Antibody Fv variants against a Polynucleobacter P-II protein

The binder covered a largely helical surface of its target, a nitrogen regulatory protein of the P-II family from Polynucleobacter. One helix supplied most of that surface, mixing acidic, basic and amide side chains with small nonpolar patches, and nearby strands and loops formed the rim. Nothing described here was made or tested, so all structures and effects on binding are predictions.

Target sequence: MEVKAVVRPNKLAALRTALLEVPGFPGMTVTKVEGCSAANRTEKVNIKDELTDYSAKIKIEMICNDEAAQVLMDRIVAICQTGQIGDGIVWCTEVPKAFFIAKSSL

Starting Fv: VH: QVQLVQSGAEVKKPGSSVKVSCKASGGSVSRSTIHWVRQAPGQGLEWIGRILFKSGSTNYNQKFKGRATITADKSTSTAYMELSSLRSEDTAVYYCARYILGTPPSTLYWGQGTLVTVSS VL: QIQLTQSPSSLSASVGDRVTITCSASSSINLLYWYQQKPGKAPKAWIYYASNLYSGVPSRFSGSGSGTDYTLTISSLQPEDFATYYCQQTDSYPWTFGGGTKVEIK

Co-folded model of the target and the binder:
């Protein structure tokens, strides 16, 4: 299972602490990104208004077993949720095979 | 609509075994996680264990290790919980409860419960 | 294993009363749920992530807390609210429940 999330940068410290405690936590890759929330917006004719909708976000990525994926996704939502637009998104995809480079299997 | 249908009530003697079934329907059965929880008369809820339908992977409460066996049959979308070496204190309503893997929050959808009575 | 201690174990209250139920965890958690159970029926999902109401749950219910200390509050008790309430954690296996709080008519 691959678990991904895009979240507010100020949540990273709390996330790191909470995710490290999960049995089967595989480690995570953190990437700086820019994000824009999907919302009903009045059409704008100037590029400046569209650019002001983008904000700094953090993308995190993990490859884990199915058991860990559930807890990881739940903790991401519980910690990152504020109820405001821009809280982010979490999703998962199936991964048929994955191996740690130091070992032959996960 | 997500549904769980459990097998009927059972009366068992001490020292015997019981196997409760839980048929899942609705939603993605292959991504289902089935949990087993019991409730003794007038008492609270106690987690027994769970199974991931897709992989067959299990996790058990250590209290039931060696006595509880949870299995799943993908072809019939049915999970089973078997409890061996039954005692009178195992008298309880046994619930199966389901959530879909990768769907936060981990919301449990409960079966109707199965009363297991252990009496001599 | 994480123990959840609910208080009180039971209470008697009148329609219209404000009711507060507590749930204390033996160690810090992130994933706390509340269930409502009526006699002869399976538990119903009531609150997720400490403070979020499931669809169909009346707004007189609220949840709060973080870390080890959590509360469920009913602002104005109604006849249909007489039930047993359980807290649950899903942070780690084994999943554990509080001992329950029975809310009775006085």
């Amino acid at each position: 299972m691959e678990v991904k999330a895009v979240v507010r940068p100020n949540k990273l410290a709390a996330l790191r602490t909470a995710l490290l405690e999960v049995p089967g936590f595989p480690g995570m890759t953190v990437t700086k990104v820019e994000g824009c929330s999907a919302a009903n917006r009045t059409e704008k004719v100037n590029i400046k208004d569209e650019l002001t909708d983008y904000s700094a976000k953090i993308k995190i990525e993990m490859i884990c077993n199915d058991e860990a994926a559930q807890v990881l996704m739940d903790r991401i939502v519980a910690i990152c949720q504020t109820g405001q637009i821009g809280d982010g998104i979490v999703w998962c995809t199936e991964v048929p095979k994955a191996f740690f480079i130091a070992k032959s299997s996960l | 609509q997500v549904q769980l249908v459990q097998s009927g009530a059972e009366v068992k003697k001490p020292g015997s075994s019981v196997k409760v079934s839980c048929k899942a329907s609705g939603g993605s059965v292959s991504r289902s996680t089935i949990h087993w929880v019991r409730q003794a008369p007038g008492q609270g809820l106690e987690w027994i264990g769970r199974i991931l339908f897709k992989s067959g992977s299990t996790n058990y409460n250590q209290k039931f290790k060696g006595r509880a066996t949870i299995t799943a049959d993908k072809s019939t979308s049915t999970a089973y919980m078997e409890l061996s070496s039954l005692r009178s204190e195992d008298t309880a309503v046994y619930y199966c409860a389901r959530y879909i893997l990768g769907t936060p929050p981990s919301t449990l959808y409960w079966g109707q419960g199965t009363l297991v009575t252990v009496s001599s | 294993q994480i123990q959840l201690t609910q208080s009180p174990s039971s209470l008697s209250a009148s329609v219209g009363d404000r009711v507060t139920i507590t749930c204390s965890a033996s160690s810090s958690i992130n994933l706390l749920y509340w269930y409502q159970q009526k006699p002869g029926k399976a538990p119903k999902a009531w609150i997720y992530y400490a403070s979020n109401l499931y669809s169909g749950v009346p707004s007189r219910f609220s949840g709060s807390g973080s870390g080890t200390d959590y509360t469920l509050t009913i602002s104005s008790l109604q006849p249909e609210d007489f039930a047993t309430y359980y807290c649950q954690q899903t942070d780690s296996y084994p999943w554990t429940f509080g001992g329950g709080t029975k809310v009775e008519i006085k």

Residues are numbered sequentially along each chain, without an antibody numbering scheme. Binder residues are marked heavy or light, and the starting Fv served as the first lead.

1. Heavy P104A shortened a CDR-H3 proline that lay against target Met73, Asp74 and Val77. In the prediction, the mutant looked like a step backward and was dropped. It could not be placed reliably on the target. Alanine probably covered too little of this partly nonpolar patch, and may also have loosened the loop.

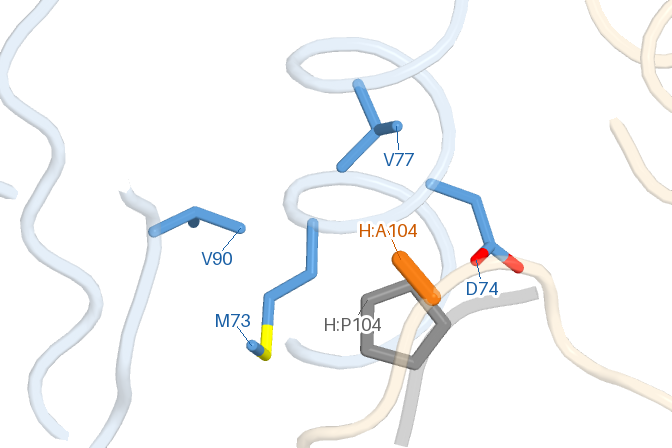
Heavy P104A is shown with the old side chain in gray, the new one in orange, and target Met73, Asp74, Val77 and Val90 in blue. These views use one predicted model apiece and draw its polar contacts as dashes; the text counts only contacts that most of the models share.

2. Heavy G102A added a methyl group to a CDR-H3 glycine that grazed target Met73 and Cys92. With this mutation, the Fv ranked far below the current lead in predicted binding. No dependable bound arrangement emerged. The loop may have lacked room for a side chain here, or needed backbone angles that only glycine adopts easily.

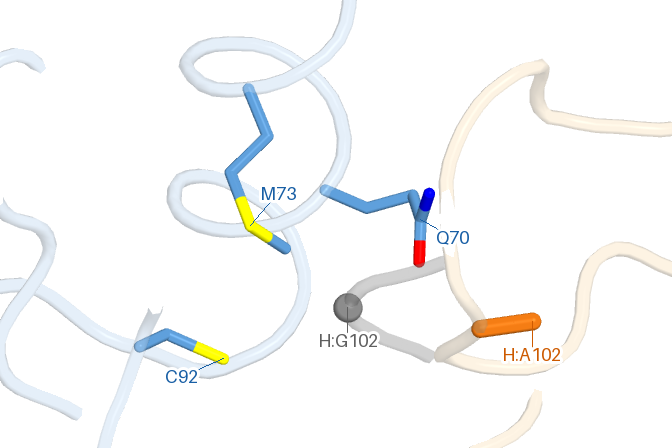
Heavy G102A is shown with target Gln70, Met73 and Cys92.

3. Light N30H replaced a CDR-L1 asparagine in faint contact with target Ala18, Arg75, Ala78 and Ile79. The binder bearing it was predicted to engage the target more tightly than the current lead, and the mutation was carried forward. Histidine settled against target Ala18 and Arg75, although heavy Arg50 stopped packing against target Glu67. The broader, flat ring probably filled space that asparagine had only bordered.

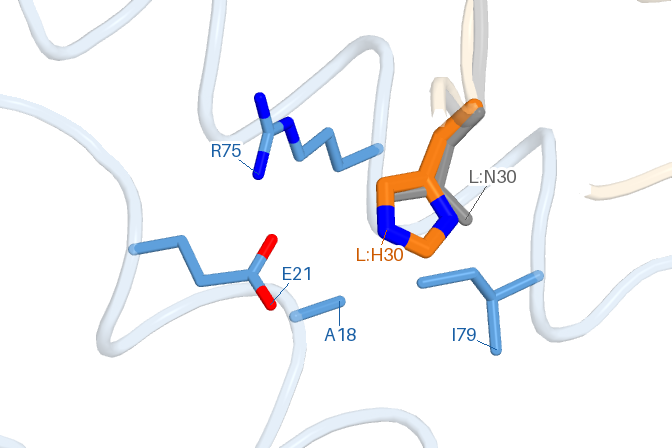
Light N30H is shown with target Ala18, Glu21, Arg75 and Ile79.

4. Light T90S removed a methyl group from a CDR-L3 residue with no lasting target contact. As modelled, the mutant looked like a wash, and threonine stayed. Serine also remained clear of the target, which suggested that the methyl mattered little to the interface.

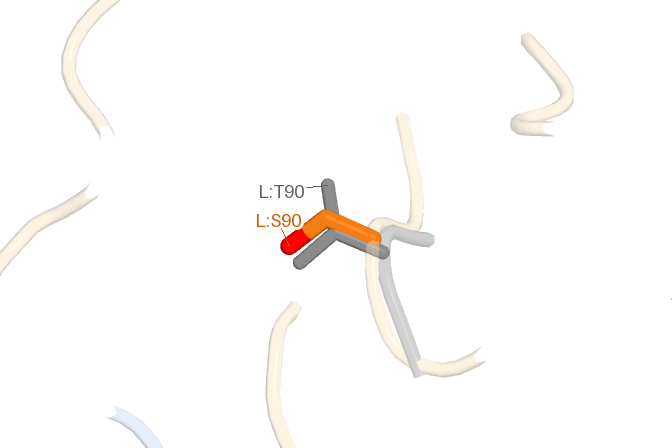
Light T90S is shown, with no target residue near enough to draw.

5. Light Y49K/D91Y changed two loops. In CDR-L2, Tyr49 had hydrogen-bonded to target Asp74 and rested on Asp74, Val77 and Ala78, while Asp91 in CDR-L3 had formed a salt bridge with target Arg75. The variant ranked far below the current lead as a predicted binder, and its position on the target was uncertain. Losing both an aromatic surface and a charge pair was a plausible cause, but their shares could not be separated.

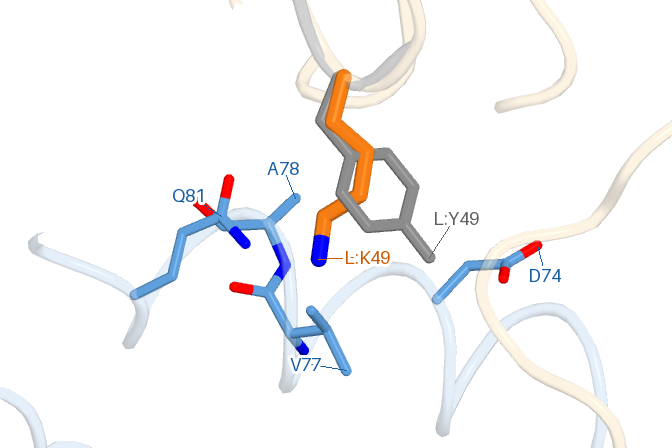
Light Y49K is shown with target Asp74, Val77, Ala78 and Gln81, with the variant laid onto the earlier design's pose.

6. Heavy S55D/P104L altered a CDR-H2 serine with no persistent contact and the proline lying on target Met73, Asp74 and Val77. This binder was predicted to hold the target more tightly and became the current lead, with both mutations kept. Heavy Leu104 packed against target Met73 and Asp74, while heavy Asp55 stayed off the target. Light Asp91 gained a backbone hydrogen bond with target Arg75, and light Tyr93 a hydrogen bond to target Glu67. Heavy Lys54 lost its salt bridge to target Glu94, and heavy Leu101 its packing on target Met1. Leucine may have fitted the nonpolar patch better, though this variant alone could not assign credit.

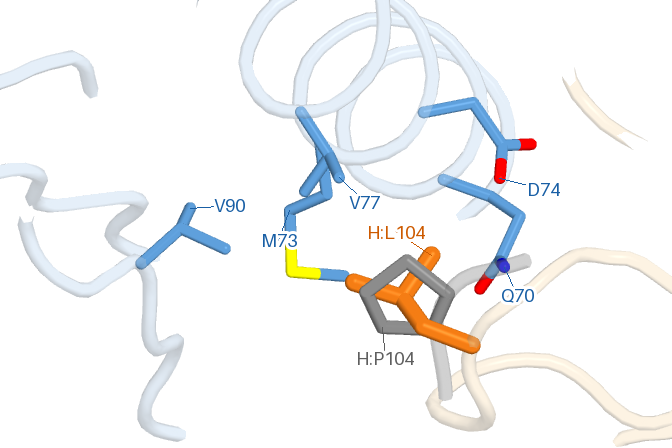
Heavy P104L is shown with target Gln70, Met73, Asp74, Val77 and Val90.

7. Light N52H exchanged a CDR-L2 asparagine that hydrogen-bonded to target Gln81. The mutant looked like a step backward in the computation, so asparagine stayed. Histidine still hydrogen-bonded to the same glutamine, and the contacts did not explain the decline.

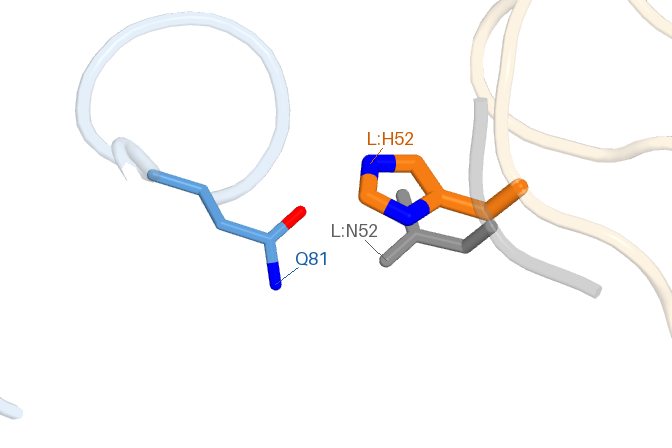
Light N52H is shown with target Gln81.

8. Heavy R31H/P105R replaced a CDR-H1 arginine salt-bridged to target Glu94 and a CDR-H3 proline that brushed target Asp74. With these mutations, predicted binding fell far below that of the current lead. Heavy His31 offered target Glu94 a hydrogen bond in place of the salt bridge, and heavy Arg105 found no steady partner. Heavy Leu104 shifted from target Asp74 to Val77 and Val90, and heavy Tyr99 gained a hydrogen bond to Asp74. Heavy Ser106 lost its hydrogen bond to target Gln70 and its backbone bond with Asp74. The lost charge pair, a rearranged CDR-H3 or both could have been responsible.

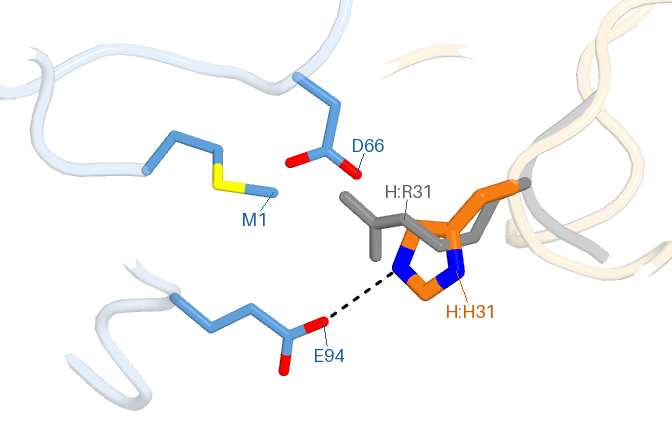
Heavy R31H is shown with target Met1, Asp66 and Glu94.

9. Light Y33W enlarged a CDR-L1 tyrosine that only skimmed target Asp74. The resulting binder was expected to engage about as tightly as the current lead and was not kept. Tryptophan skimmed the same residue, while light Asp91 came near the like-charged target Glu21. The larger ring apparently found little extra surface to cover.

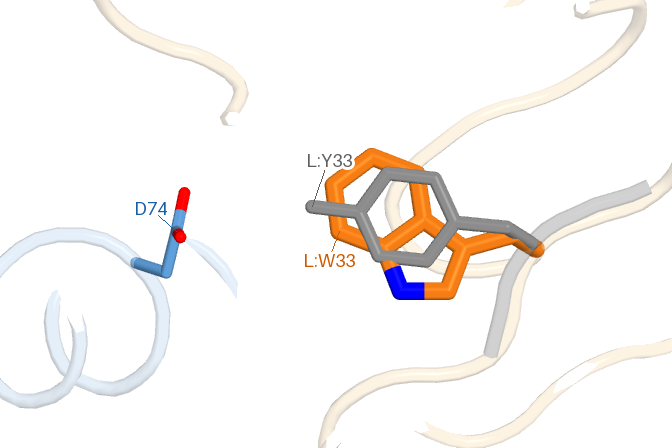
Light Y33W is shown with target Asp74.

10. Light Y93N replaced a CDR-L3 tyrosine that leaned on target Glu67 and hydrogen-bonded to it. Honestly, the modelled mutant looked like a wash, and the lead was unchanged. Asparagine hardly reached the glutamate. The tyrosine's contacts therefore seemed to be worth little, perhaps because water could satisfy that carboxylate about as well.

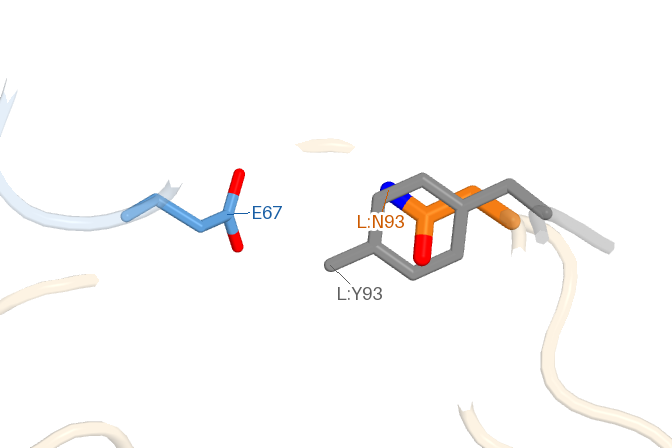
Light Y93N is shown with target Glu67.

11. Heavy S106Y put a large ring in place of a CDR-H3 serine that hydrogen-bonded to target Gln70 and Asp74 and also made a backbone bond with Asp74. With it, the Fv ranked far below the current lead in computed binding. The model gave no trustworthy placement. Tyrosine was probably too bulky for a site where a short hydroxyl had reached both polar partners.

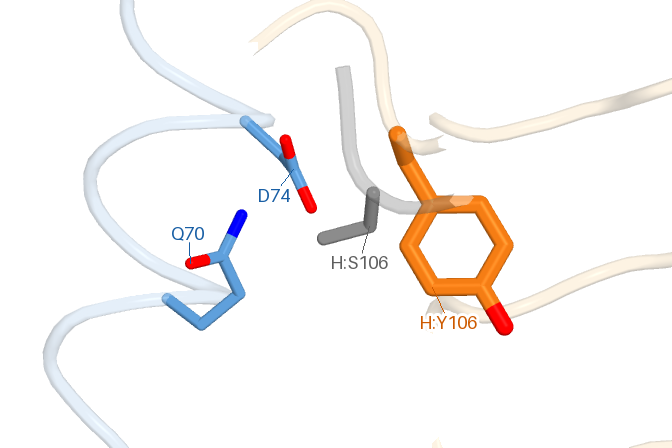
Heavy S106Y is shown with target Gln70 and Asp74.

12. Heavy S106L/light Y49F removed the hydroxyls from that serine and from the tyrosine covering target Asp74, Val77 and Ala78. Both residues had hydrogen-bonded to Asp74. This binder was predicted to engage less tightly than the current lead. Light Phe49 preserved the packing without the hydrogen bond, heavy Leu106 merely grazed target Gln70 and Asp74, and heavy Leu101 stopped packing on Gln70. Depriving the target aspartate of its donors was a likely cost, although neither mutation was tried alone.

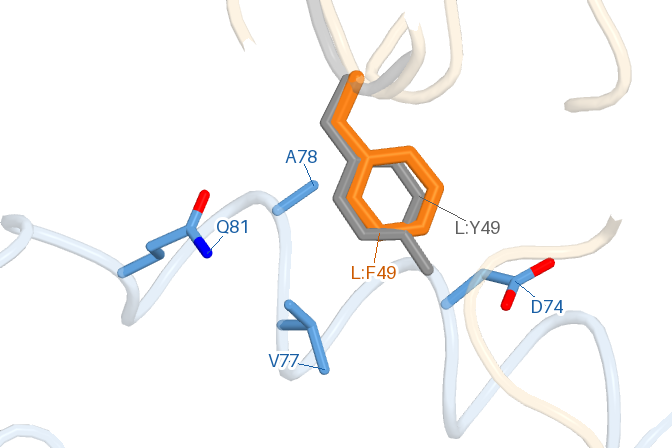
Light Y49F is shown with target Asp74, Val77, Ala78 and Gln81.

13. Heavy L104P restored proline where leucine lay against target Met73 and Asp74, leaving heavy Asp55 in place. The mutant looked like a predicted step backward, and leucine stayed. Proline touched both residues and target Val77, but the backbone bonds of heavy Thr103 with target Gln70 and light Asp91 with target Arg75 disappeared. Heavy Lys54 regained its salt bridge to target Glu94, and heavy Asp55 approached the like-charged target Asp66. The reversal isolated a benefit from leucine in this background. Since alanine had fared worse than proline, the position probably favored nonpolar bulk, with leucine also letting the loop seat better.

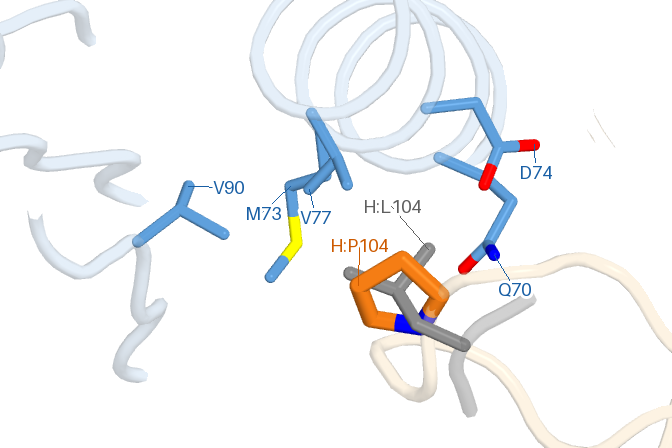
Heavy L104P is shown with target Gln70, Met73, Asp74, Val77 and Val90.

14. Light Y33T shrank the tyrosine that skimmed target Asp74. With threonine, the Fv ranked alongside the current lead in predicted binding and was not carried forward. The new residue had no stable target contact. Together with the tryptophan variant, this suggested that side-chain size mattered little here.

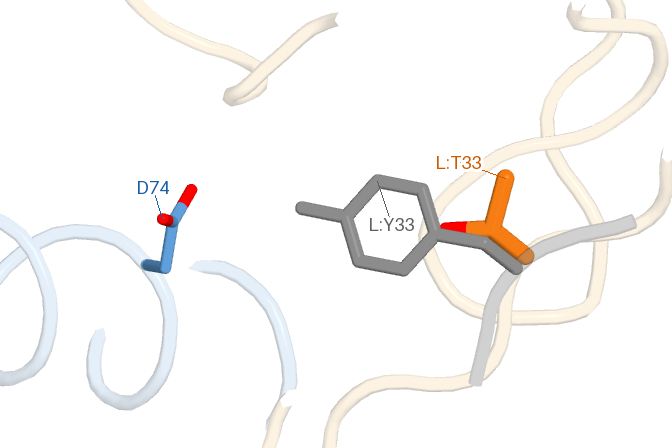
Light Y33T is shown with target Asp74.

15. Heavy T103N changed a CDR-H3 residue that made a backbone hydrogen bond with target Gln70. The binder bearing it was computed to engage about as tightly as the current lead, so threonine stayed. Asparagine retained that bond, although heavy Ser106 lost its backbone bond with target Asp74. A contact made through the main chain plausibly tolerated the side-chain exchange.

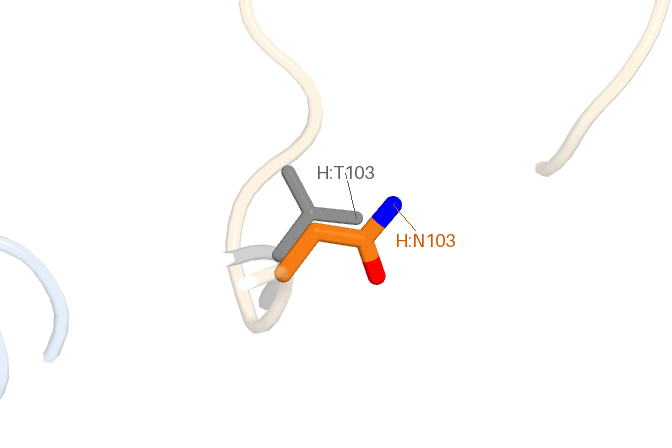
Heavy T103N is shown, with no target residue near enough to draw.

16. Heavy Y99M replaced a CDR-H3 tyrosine that had rested on target Gln70 in the starting Fv but had no steady contact in the current lead. The mutant looked like an improvement in the prediction and became the current lead. Methionine made no steady contact either, so the contacts did not explain the gain. A slimmer, flexible side chain may have suited the base of the loop.

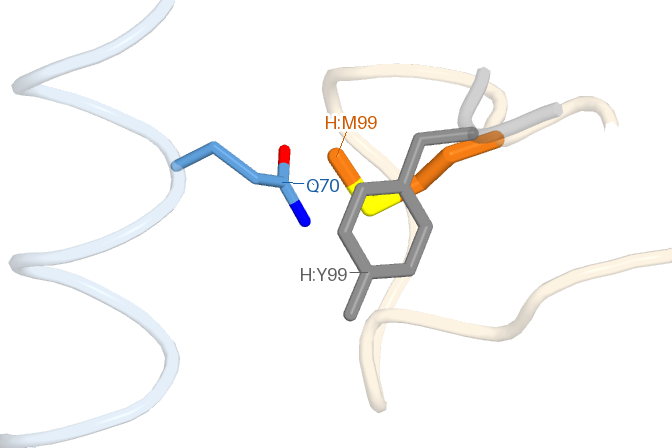
Heavy Y99M is shown with target Gln70.

17. Light Y49R put a positive charge in place of the tyrosine that hydrogen-bonded to target Asp74 and covered Asp74, Val77 and Ala78. With it, the Fv ranked below the current lead as a predicted binder and was set aside. Arginine lay on target Val77 and Ala78 but formed no salt bridge with Asp74. Heavy Leu104 lost its packing on that aspartate, heavy Ser106 its backbone bond with it, and light Asn52 its bond to target Gln81, while heavy Arg31 gained packing on target Glu94. Opposite charge apparently could not replace a ring with a well-placed hydroxyl.

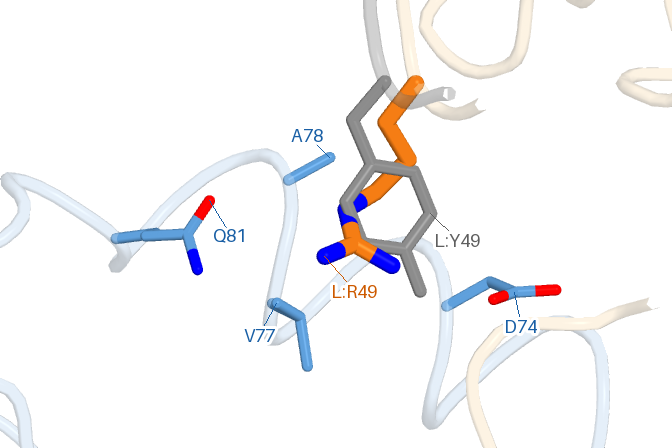
Light Y49R is shown with target Asp74, Val77, Ala78 and Gln81.

The best design was variant 16, which carried heavy S55D/Y99M/P104L and light N30H. It ranked far above the starting Fv in predicted binding, and its interface was modelled with moderate confidence.

Final Fv: VH: QVQLVQSGAEVKKPGSSVKVSCKASGGSVSRSTIHWVRQAPGQGLEWIGRILFKDGSTNYNQKFKGRATITADKSTSTAYMELSSLRSEDTAVYYCARMILGTLPSTLYWGQGTLVTVSS VL: QIQLTQSPSSLSASVGDRVTITCSASSSIHLLYWYQQKPGKAPKAWIYYASNLYSGVPSRFSGSGSGTDYTLTISSLQPEDFATYYCQQTDSYPWTFGGGTKVEIK

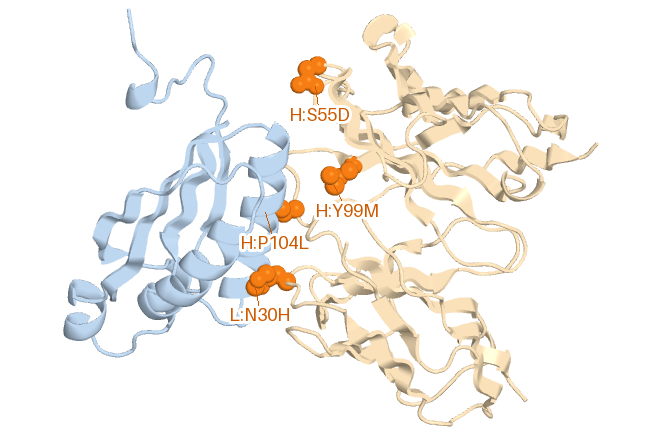
The whole final complex is shown with the target in pale blue, the binder in pale orange, and the side chains that differ from the start as orange spheres.

Overall, the predictions favored a binder that supplied hydrogen bonds to target Gln70 and Asp74 while covering the nonpolar surface beside them. In the heavy chain, that meant glycine at 102, a bulky aliphatic leucine at 104 and a small, hydroxyl-bearing serine at 106, with Leu101 resting on target Asp66 and Gln70. Methionine was preferred to tyrosine at heavy 99, for unclear reasons. In the light chain, they favored tyrosine at 49 over target Asp74, Val77 and Ala78, histidine at 30 against target Ala18, Arg75 and Ile79, and asparagine at 52 beside target Gln81.

Complementary charges surrounded this core in the final model. Heavy Arg31, Arg50 and Lys54 paired with target Glu94, Glu67 and Asp66, respectively, and light Asp91 with target Arg75, though no variant isolated the value of these pairs. Light 33, 90 and 93 and heavy 103 tolerated the replacements tried. The predictions argued against adding a side chain at heavy 102, shrinking heavy 104, adding bulk at heavy 106, placing a positive charge at light 49, or combining histidine at heavy 31 with arginine at heavy 105.